The site on LiaF, a cell wall-active antibiotics response protein from Enterococcus cecorum, posed a problem of mixed chemistry. Its strands and adjoining loops placed nonpolar side chains among acidic, basic and neutral polar ones, so a binder had to cover greasy surface without leaving buried polar groups unpaired.

Target sequence: MAKKNIIMVQTKEPSEEKEFISKKSYIGTQMIGNEVFEFDDINLTIFVGDSIIDLGNTILPKGKNVIVLRKGFGRTRILVPHGIQIDILHEAFRGEFHFQQYHYSLNAEEVKIHDMKYAESERKIKIISNVIMGDLEVIRV

Starting nanobody (VHH) sequence: DVQLQASGGGSVQAGGSLRLSCVASQNLSSDWLLGWYRQVPGSQRERVALILDDYIKYAGSVEGRFTISRDNAKNSIYLQMNNLKPEDSAVYYCRAYLGRDYWGQGTQVTVSS

In silico complex, binder last:
């Protein structure tokens, strides 16, 4: 299958080391952020199931904040408030990717979204996602 | 593609109620993010309520007074607004999202003291 793909290459990103890893494995539908919480870096491994991650209820510390998601099968929807700068690195064997003006159908491909204002922002999140089959939608709410 | 028609706005005294409706041109399954937003002139549009599958979220200023709901048989989204305050006066817009955004044309709500 000769499909192409648009791969947006990122220039670079600062490296910051502050990791509080909360590890969760789940089958089925999962909700994160449905109550107010203080953001620690999130690391999720999900075998099968849909996920809703609502970042609008978080208290975001200054500096780099990271979500790492590894999923086998299922859709992920990440709800992001306005005013948070978002960088994304997403890889999928098959699935749709949607964020703002970016809309891609992926076939063993990777998408990198880097906002030029990301490095200068005090309120920012980097999303790193690897999915075998499923859509990723990052939705401003 | 998807067209949304909002209605139900009007003028009401403080303490009153209104129910906004938004009819979609096609069926909106539980996969769609549906919402109501409002805007006063000169300000950015702000989220009032959203519903995504079983997840419902309200702006803090309306929680306890407003209720978002959906009726799949009628391709419709509703916002029941109780105990209205003058601060709720705005143009209200419905939103439907599944990969791409679709917005209604808006319906004016005016709450007088």
């Amino acid at each position: 299958m000769a499909k192409k793909n648009i791969i947006m290459v990122q220039t670079k990103e600062p490296s910051e080391e502050k990791e509080f890893i909360s590890k969760k494995s789940y089958i089925g539908t999962q909700m994160i952020g449905n109550e107010v919480f203080e953001f620690d870096d999130i690391n999720l491994t999900i075998f099968v199931g849909d996920s809703i991650i609502d970042l609008g209820n978080t208290i975001l510390p200054k500096g780099k904040n990271v979500i790492v998601l590894r999923k086998g099968f299922g859709r992920t929807r990440i709800l992001v408030p306005h005013g948070i700068q978002i960088d994304i690195l997403h890889e999928a064997f098959r699935g749709e990717f949607h964020f703002q003006q970016y809309h891609y159908s992926l076939n063993a491909e990777e998408v990198k979204i880097h906002d030029m204002k990301y490095a200068e922002s005090e309120r920012k999140i980097k999303i790193i996602s690897n999915v075998i089959m499923g859509d990723l939608e990052v939705i401003r709410v | 593609d998807v067209q949304l028609q909002a209605s139900g706005g009007g003028s009401v005294q403080a303490g009153g109620s209104l129910r906004l409706s938004c009819v979609a041109s096609q069926n909106l399954s539980s996969d769609w993010l549906l919402g109501w937003y409002r805007q006063v002139p000169g300000s950015q549009r702000e989220r009032v309520a959203l519903i995504l599958d079983d997840y419902i979220k309200y702006a803090g200023s309306v929680e306890g007074r407003f209720t978002i709901s959906r009726d799949n048989a009628k391709n419709s989204i509703y916002l029941q607004m109780n105990n209205l305050k003058p601060e709720d006066s705005a143009v209200y817009y419905c939103r439907a999202y599944l990969g791409r955004d679709y917005w209604g044309q808006g319906t004016q709500v005016t709450v007088s003291s």

Residues were numbered sequentially along each chain, not by an antibody convention. All structures and effects on binding came from calculation rather than experiment. Each trial edited the incumbent, the best design up to that point, and was judged against it.

## Trial 1: Leu52→Phe

Leu52, in the binder's second complementarity-determining loop (CDR2), lay against target Ile52 and Arg77. Enlarging it to phenylalanine was predicted to be damaging, and leucine stayed. The ring kept both contacts and reached target Leu79, while binder Asp53 gained a salt bridge to target Arg77. These gains did not explain the result.

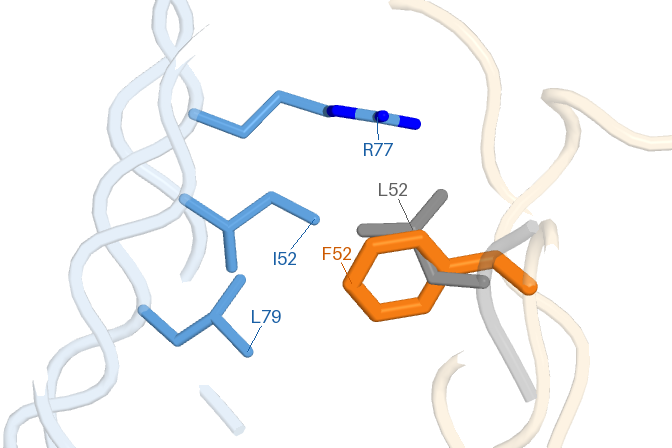
Leu52→Phe, with the old side chain in gray, the new one in orange, and target Ile52, Arg77 and Leu79 in blue. Each close-up shows one of several predicted models, with close polar atoms joined by dashes; the text goes by what most predictions agree on, which may be fewer bonds.

## Trial 2: Asp54→Gly

The binder's Asp54, in CDR2, only grazed target Met31. The glycine variant was a better predicted binder and became the incumbent. Gly54 made no lasting target contact, so the benefit was probably indirect, perhaps from greater backbone freedom or removal of a charge.

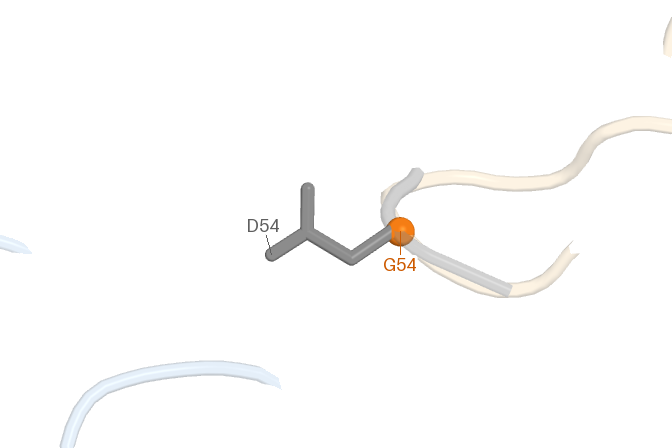
Asp54→Gly in the binder, with no target residue near enough to be drawn.

## Trial 3: Leu50→Phe

CDR2 Leu50 rested on target Val141. Phenylalanine was predicted to be tolerated, with no clear gain, and was not kept. It touched target Leu79 as well as Val141, and binder Leu52 also reached that leucine. Extra nonpolar contact was apparently not enough to help.

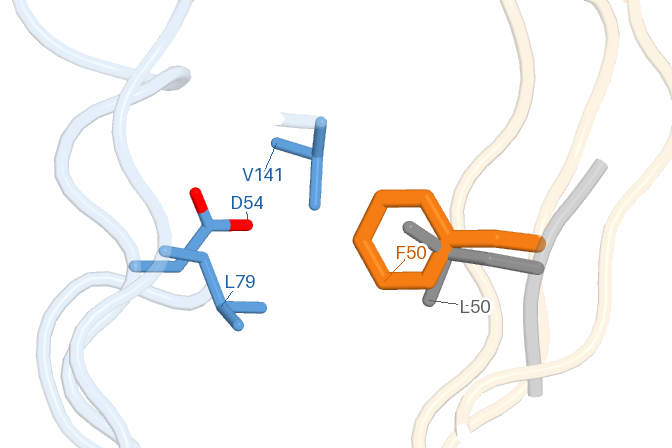
Leu50→Phe with target Asp54, Leu79 and Val141.

## Trial 4: Tyr55→Ser

CDR2 Tyr55 nestled among target Met31, Asn34, Ile52, Asp54 and Leu79 and hydrogen-bonded to the aspartate. Serine was predicted to be severely damaging and was rejected. It merely brushed target Met31, and neighboring contacts shifted, with binder Leu52 trading target Arg77 for Leu79. Although serine retained a hydroxyl, it probably could neither reach the old partner nor fill the ring's space.

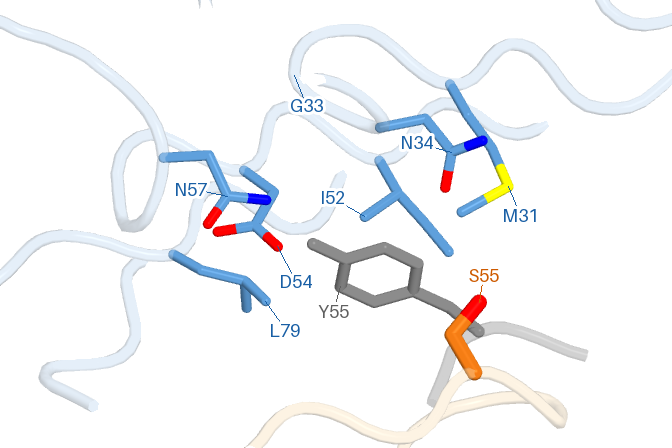
Tyr55→Ser with target residues including Met31, Asn34, Ile52, Asp54 and Leu79.

## Trial 5: Gly99→Leu

Gly99, in the binder's CDR3, made a backbone hydrogen bond to target His103. Leucine left predicted binding essentially unchanged, and the incumbent stood. Leu99 lay against target His98 instead, and binder Lys57 gained contact with target Asn57. The new packing may simply have offset the lost bond.

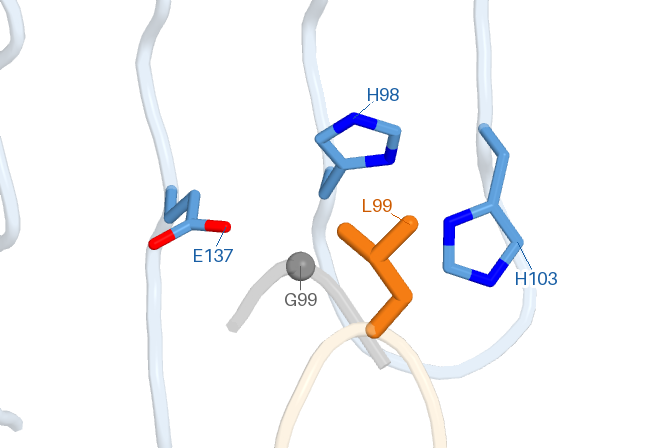
Gly99→Leu with target His98, His103 and Glu137.

## Trial 6: Tyr55→Leu + Arg95→Phe

Binder Tyr55 occupied the patch around target Asp54, and CDR3 Arg95 hydrogen-bonded to the backbone of target Arg140. Replacing both gave a far poorer predicted binder, which was discarded. No reliable bound arrangement emerged. Neither new side chain could hydrogen-bond, a plausible cause, but the trial did not separate their effects.

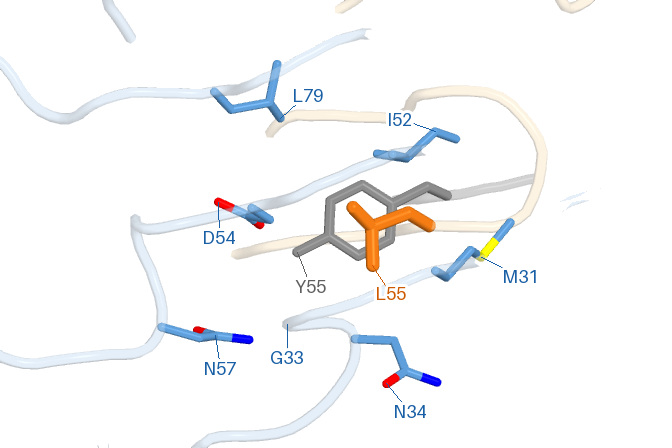
Tyr55→Leu with target residues including Met31, Asn34, Ile52, Asp54 and Leu79.

## Trial 7: Ala59→Ser + Gly99→Arg

CDR2 Ala59 had no persistent target contact, while binder Gly99 had its backbone bond to target His103. The pair of edits was predicted to be advantageous, and both were carried forward. Ser59 remained unengaged. Arg99 formed a salt bridge with target Glu96, packed against and hydrogen-bonded to target His98, and made a backbone hydrogen bond to target Glu137, which also gained a bond from binder Tyr97. A long, positive donor plausibly suited this acidic, histidine-bearing patch, although neither edit was tested alone.

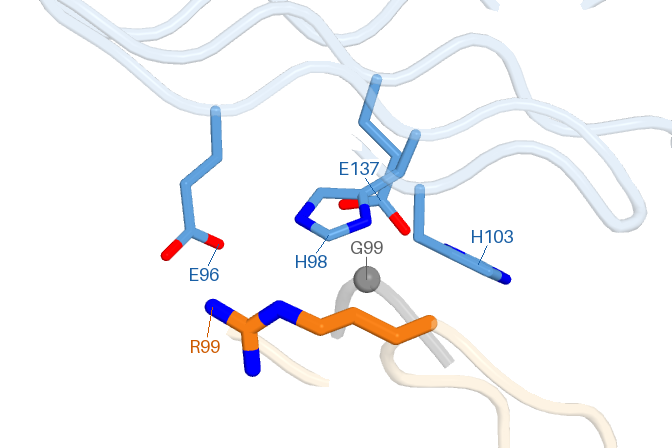
Gly99→Arg with target Glu96, His98, His103 and Glu137.

## Trial 8: Leu52→Trp + Arg99→Tyr

Binder Leu52 contacted target Ile52 and Arg77, and binder Arg99 engaged target Glu96, His98 and Glu137. The two aromatic replacements together were predicted to be severely damaging and were dropped. The variant could not be placed on the target with confidence. Crowding at position 52 would fit the earlier phenylalanine result, but losing arginine's polar contacts could also have contributed.

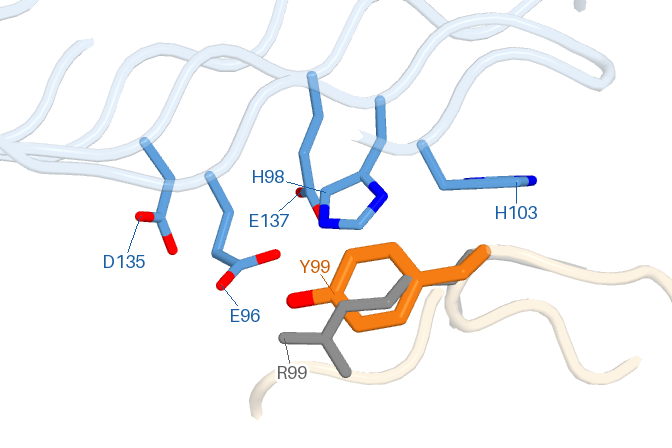
Arg99→Tyr with target Glu96, His98, His103, Asp135 and Glu137.

## Trial 9: Arg95→Asn

Binder Arg95 donated a hydrogen bond to the backbone of target Arg140. With asparagine, the design was a far poorer predicted binder, so arginine stayed. The modelled complex was too uncertain to assign new contacts. Asparagine, though also a donor, was probably too short to stand in for arginine.

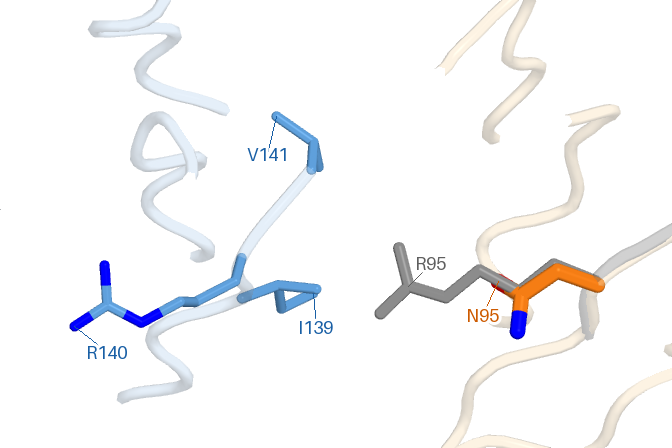
Arg95→Asn, laid onto the earlier design's pose, with target Ile139, Arg140 and Val141.

## Trial 10: Lys57→Arg

CDR2 Lys57 lay against target Asp54 and Asn57, forming a salt bridge with the first and a hydrogen bond with the second. Arginine was predicted to be tolerated but no better, and was not adopted. It bonded to the backbone of target Gly33 and Asn34 and touched target Asn34 and Asn57, while binder Arg47 gained a hydrogen bond to the latter. These contacts may have balanced the lost salt bridge.

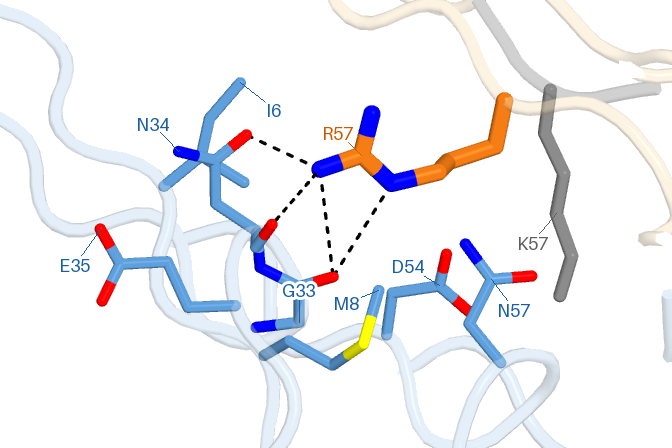
Lys57→Arg with target residues including Gly33, Asn34, Asp54 and Asn57.

## Trial 11: Tyr97→Phe + Leu98→Val

CDR3 Tyr97 rested on target Glu137 and Ile139 and hydrogen-bonded to the glutamate, which binder Leu98 scarcely reached. The double variant was a poorer predicted binder and was set aside. Phe97 contacted target His98 and Ile139, and Val98 had no stable partner. Binder Arg99 lost its hydrogen bond to target His98, although binder Asp31 gained a backbone bond to target Arg77. A thinner polar network around CDR3 was a possible cause, but neither edit could be singled out.

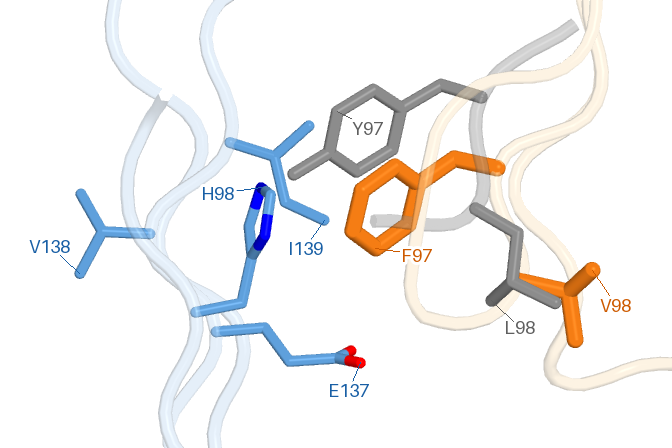
Tyr97→Phe + Leu98→Val with target His98, Glu137, Val138 and Ile139.

## Trial 12: Lys57→Ser

Binder Lys57 still held its salt bridge to target Asp54 and its hydrogen bond to target Asn57. Shortening it to serine was predicted to be advantageous, and this variant became the incumbent. Ser57 hydrogen-bonded to target Asp54, which now formed a salt bridge with the binder's framework Arg47. Binder Leu33 and Leu50 both reached target Leu79, while binder Tyr97 lost its bond to target Glu137. The small side chain may have let its neighbors settle closer while keeping the aspartate paired.

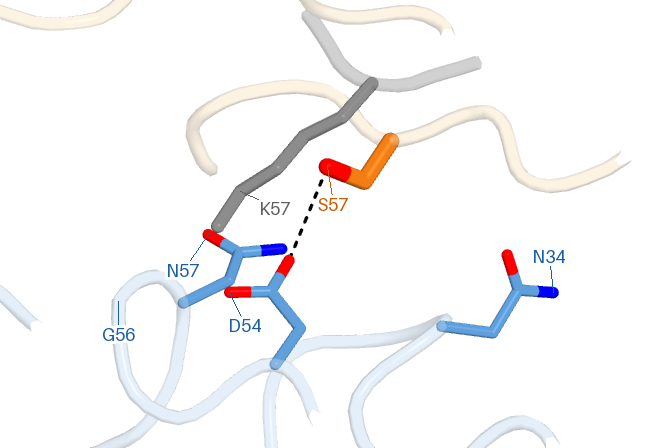
Lys57→Ser with target Asn34, Asp54, Gly56 and Asn57.

## Trial 13: Arg95→Phe

Binder Arg95 had retained its bond to the backbone of target Arg140. Phenylalanine, now introduced alone, was predicted to be damaging and was not kept. It found no stable target contact. Binder Leu33 and Leu50 also lost target Leu79, and binder Arg47 lost target Val141, suggesting that Arg95 helped seat the surrounding surface. The penalty was smaller than with asparagine, but the incumbents differed.

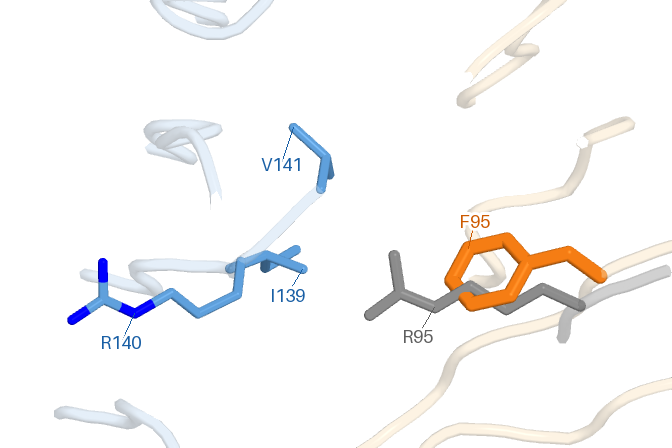
Arg95→Phe with target Ile139, Arg140 and Val141.

## Trial 14: Ser57→Glu

Binder Ser57 hydrogen-bonded to target Asp54. Glutamate made a poorer predicted binder, and serine remained. Glu57 bonded to target Asn57 but brought its negative charge close to target Asp54. Binder Arg47 left that aspartate for target Gly56 and Asn57, and binder Leu33 and Leu52 lost target Leu79. Charge repulsion probably drove this rearrangement.

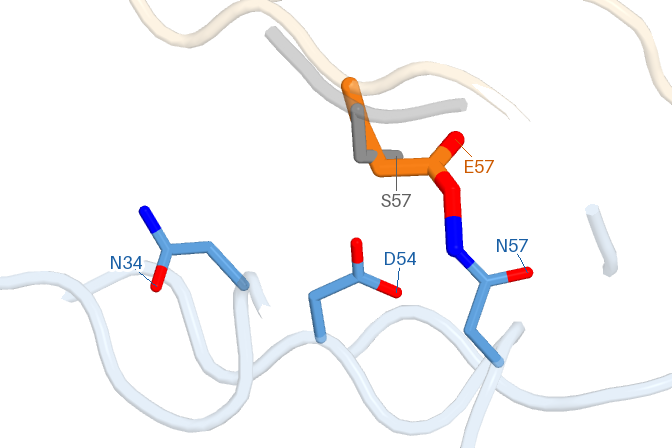
Ser57→Glu with target Asn34, Asp54 and Asn57.

## Trial 15: Tyr97→Asn + Arg99→His

In the incumbent, Tyr97 lay on target Ile139, while Arg99 touched target His98 and His103 and hydrogen-bonded to the former. The combined edits were predicted to be tolerated, without improvement, and the incumbent stood. Asn97 only skimmed target Glu137 and Ile139, and His99 rested against target His98. Arg99 had already lost its salt bridge to target Glu96, which may have made it easier to replace.

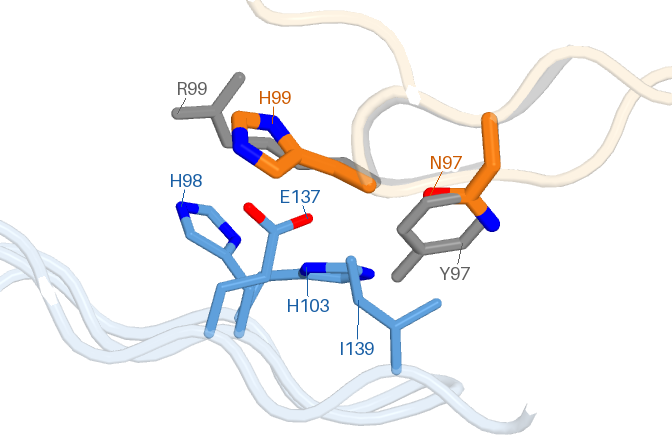
Tyr97→Asn + Arg99→His, with the old binder laid onto the new pose, beside target His98, His103, Glu137 and Ile139.

## The resulting design

The best design came from trial 12 and carried Asp54→Gly + Lys57→Ser + Ala59→Ser + Gly99→Arg. It was a far better predicted binder than the starting nanobody, with a confidently modelled interface.

Final sequence: DVQLQASGGGSVQAGGSLRLSCVASQNLSSDWLLGWYRQVPGSQRERVALILDGYISYSGSVEGRFTISRDNAKNSIYLQMNNLKPEDSAVYYCRAYLRRDYWGQGTQVTVSS

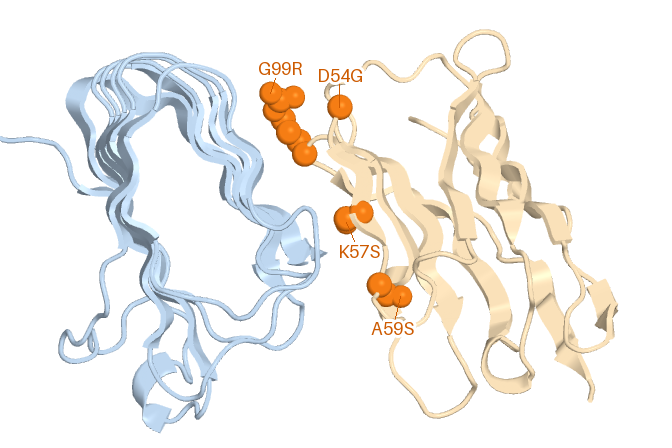
The whole final complex, with the target in pale blue, the binder in pale orange, and side chains that differ from the start as orange spheres.

The predictions favored a binder anchored by Tyr55, with its ring among target Met31, Ile52 and Leu79 and a hydrogen bond to target Asp54, and by Arg95, a long donor reaching the target backbone at Arg140. Binder leucines 33, 50 and 52 covered the nonpolar surface around target Leu79. Binder Asp31 and Asp53 paired with target Arg75 and Arg77, although neither was edited.

Around this core, the predictions favored a small, neutral hydrogen-bonding residue at binder position 57, glycine at 54, and arginine at 99 together with serine at 59, though positions 97 and 99 allowed some substitution. They argued against replacing Tyr55 or Arg95, adding aromatic bulk at binder position 52, or placing a negative charge at binder position 57, beside target Asp54.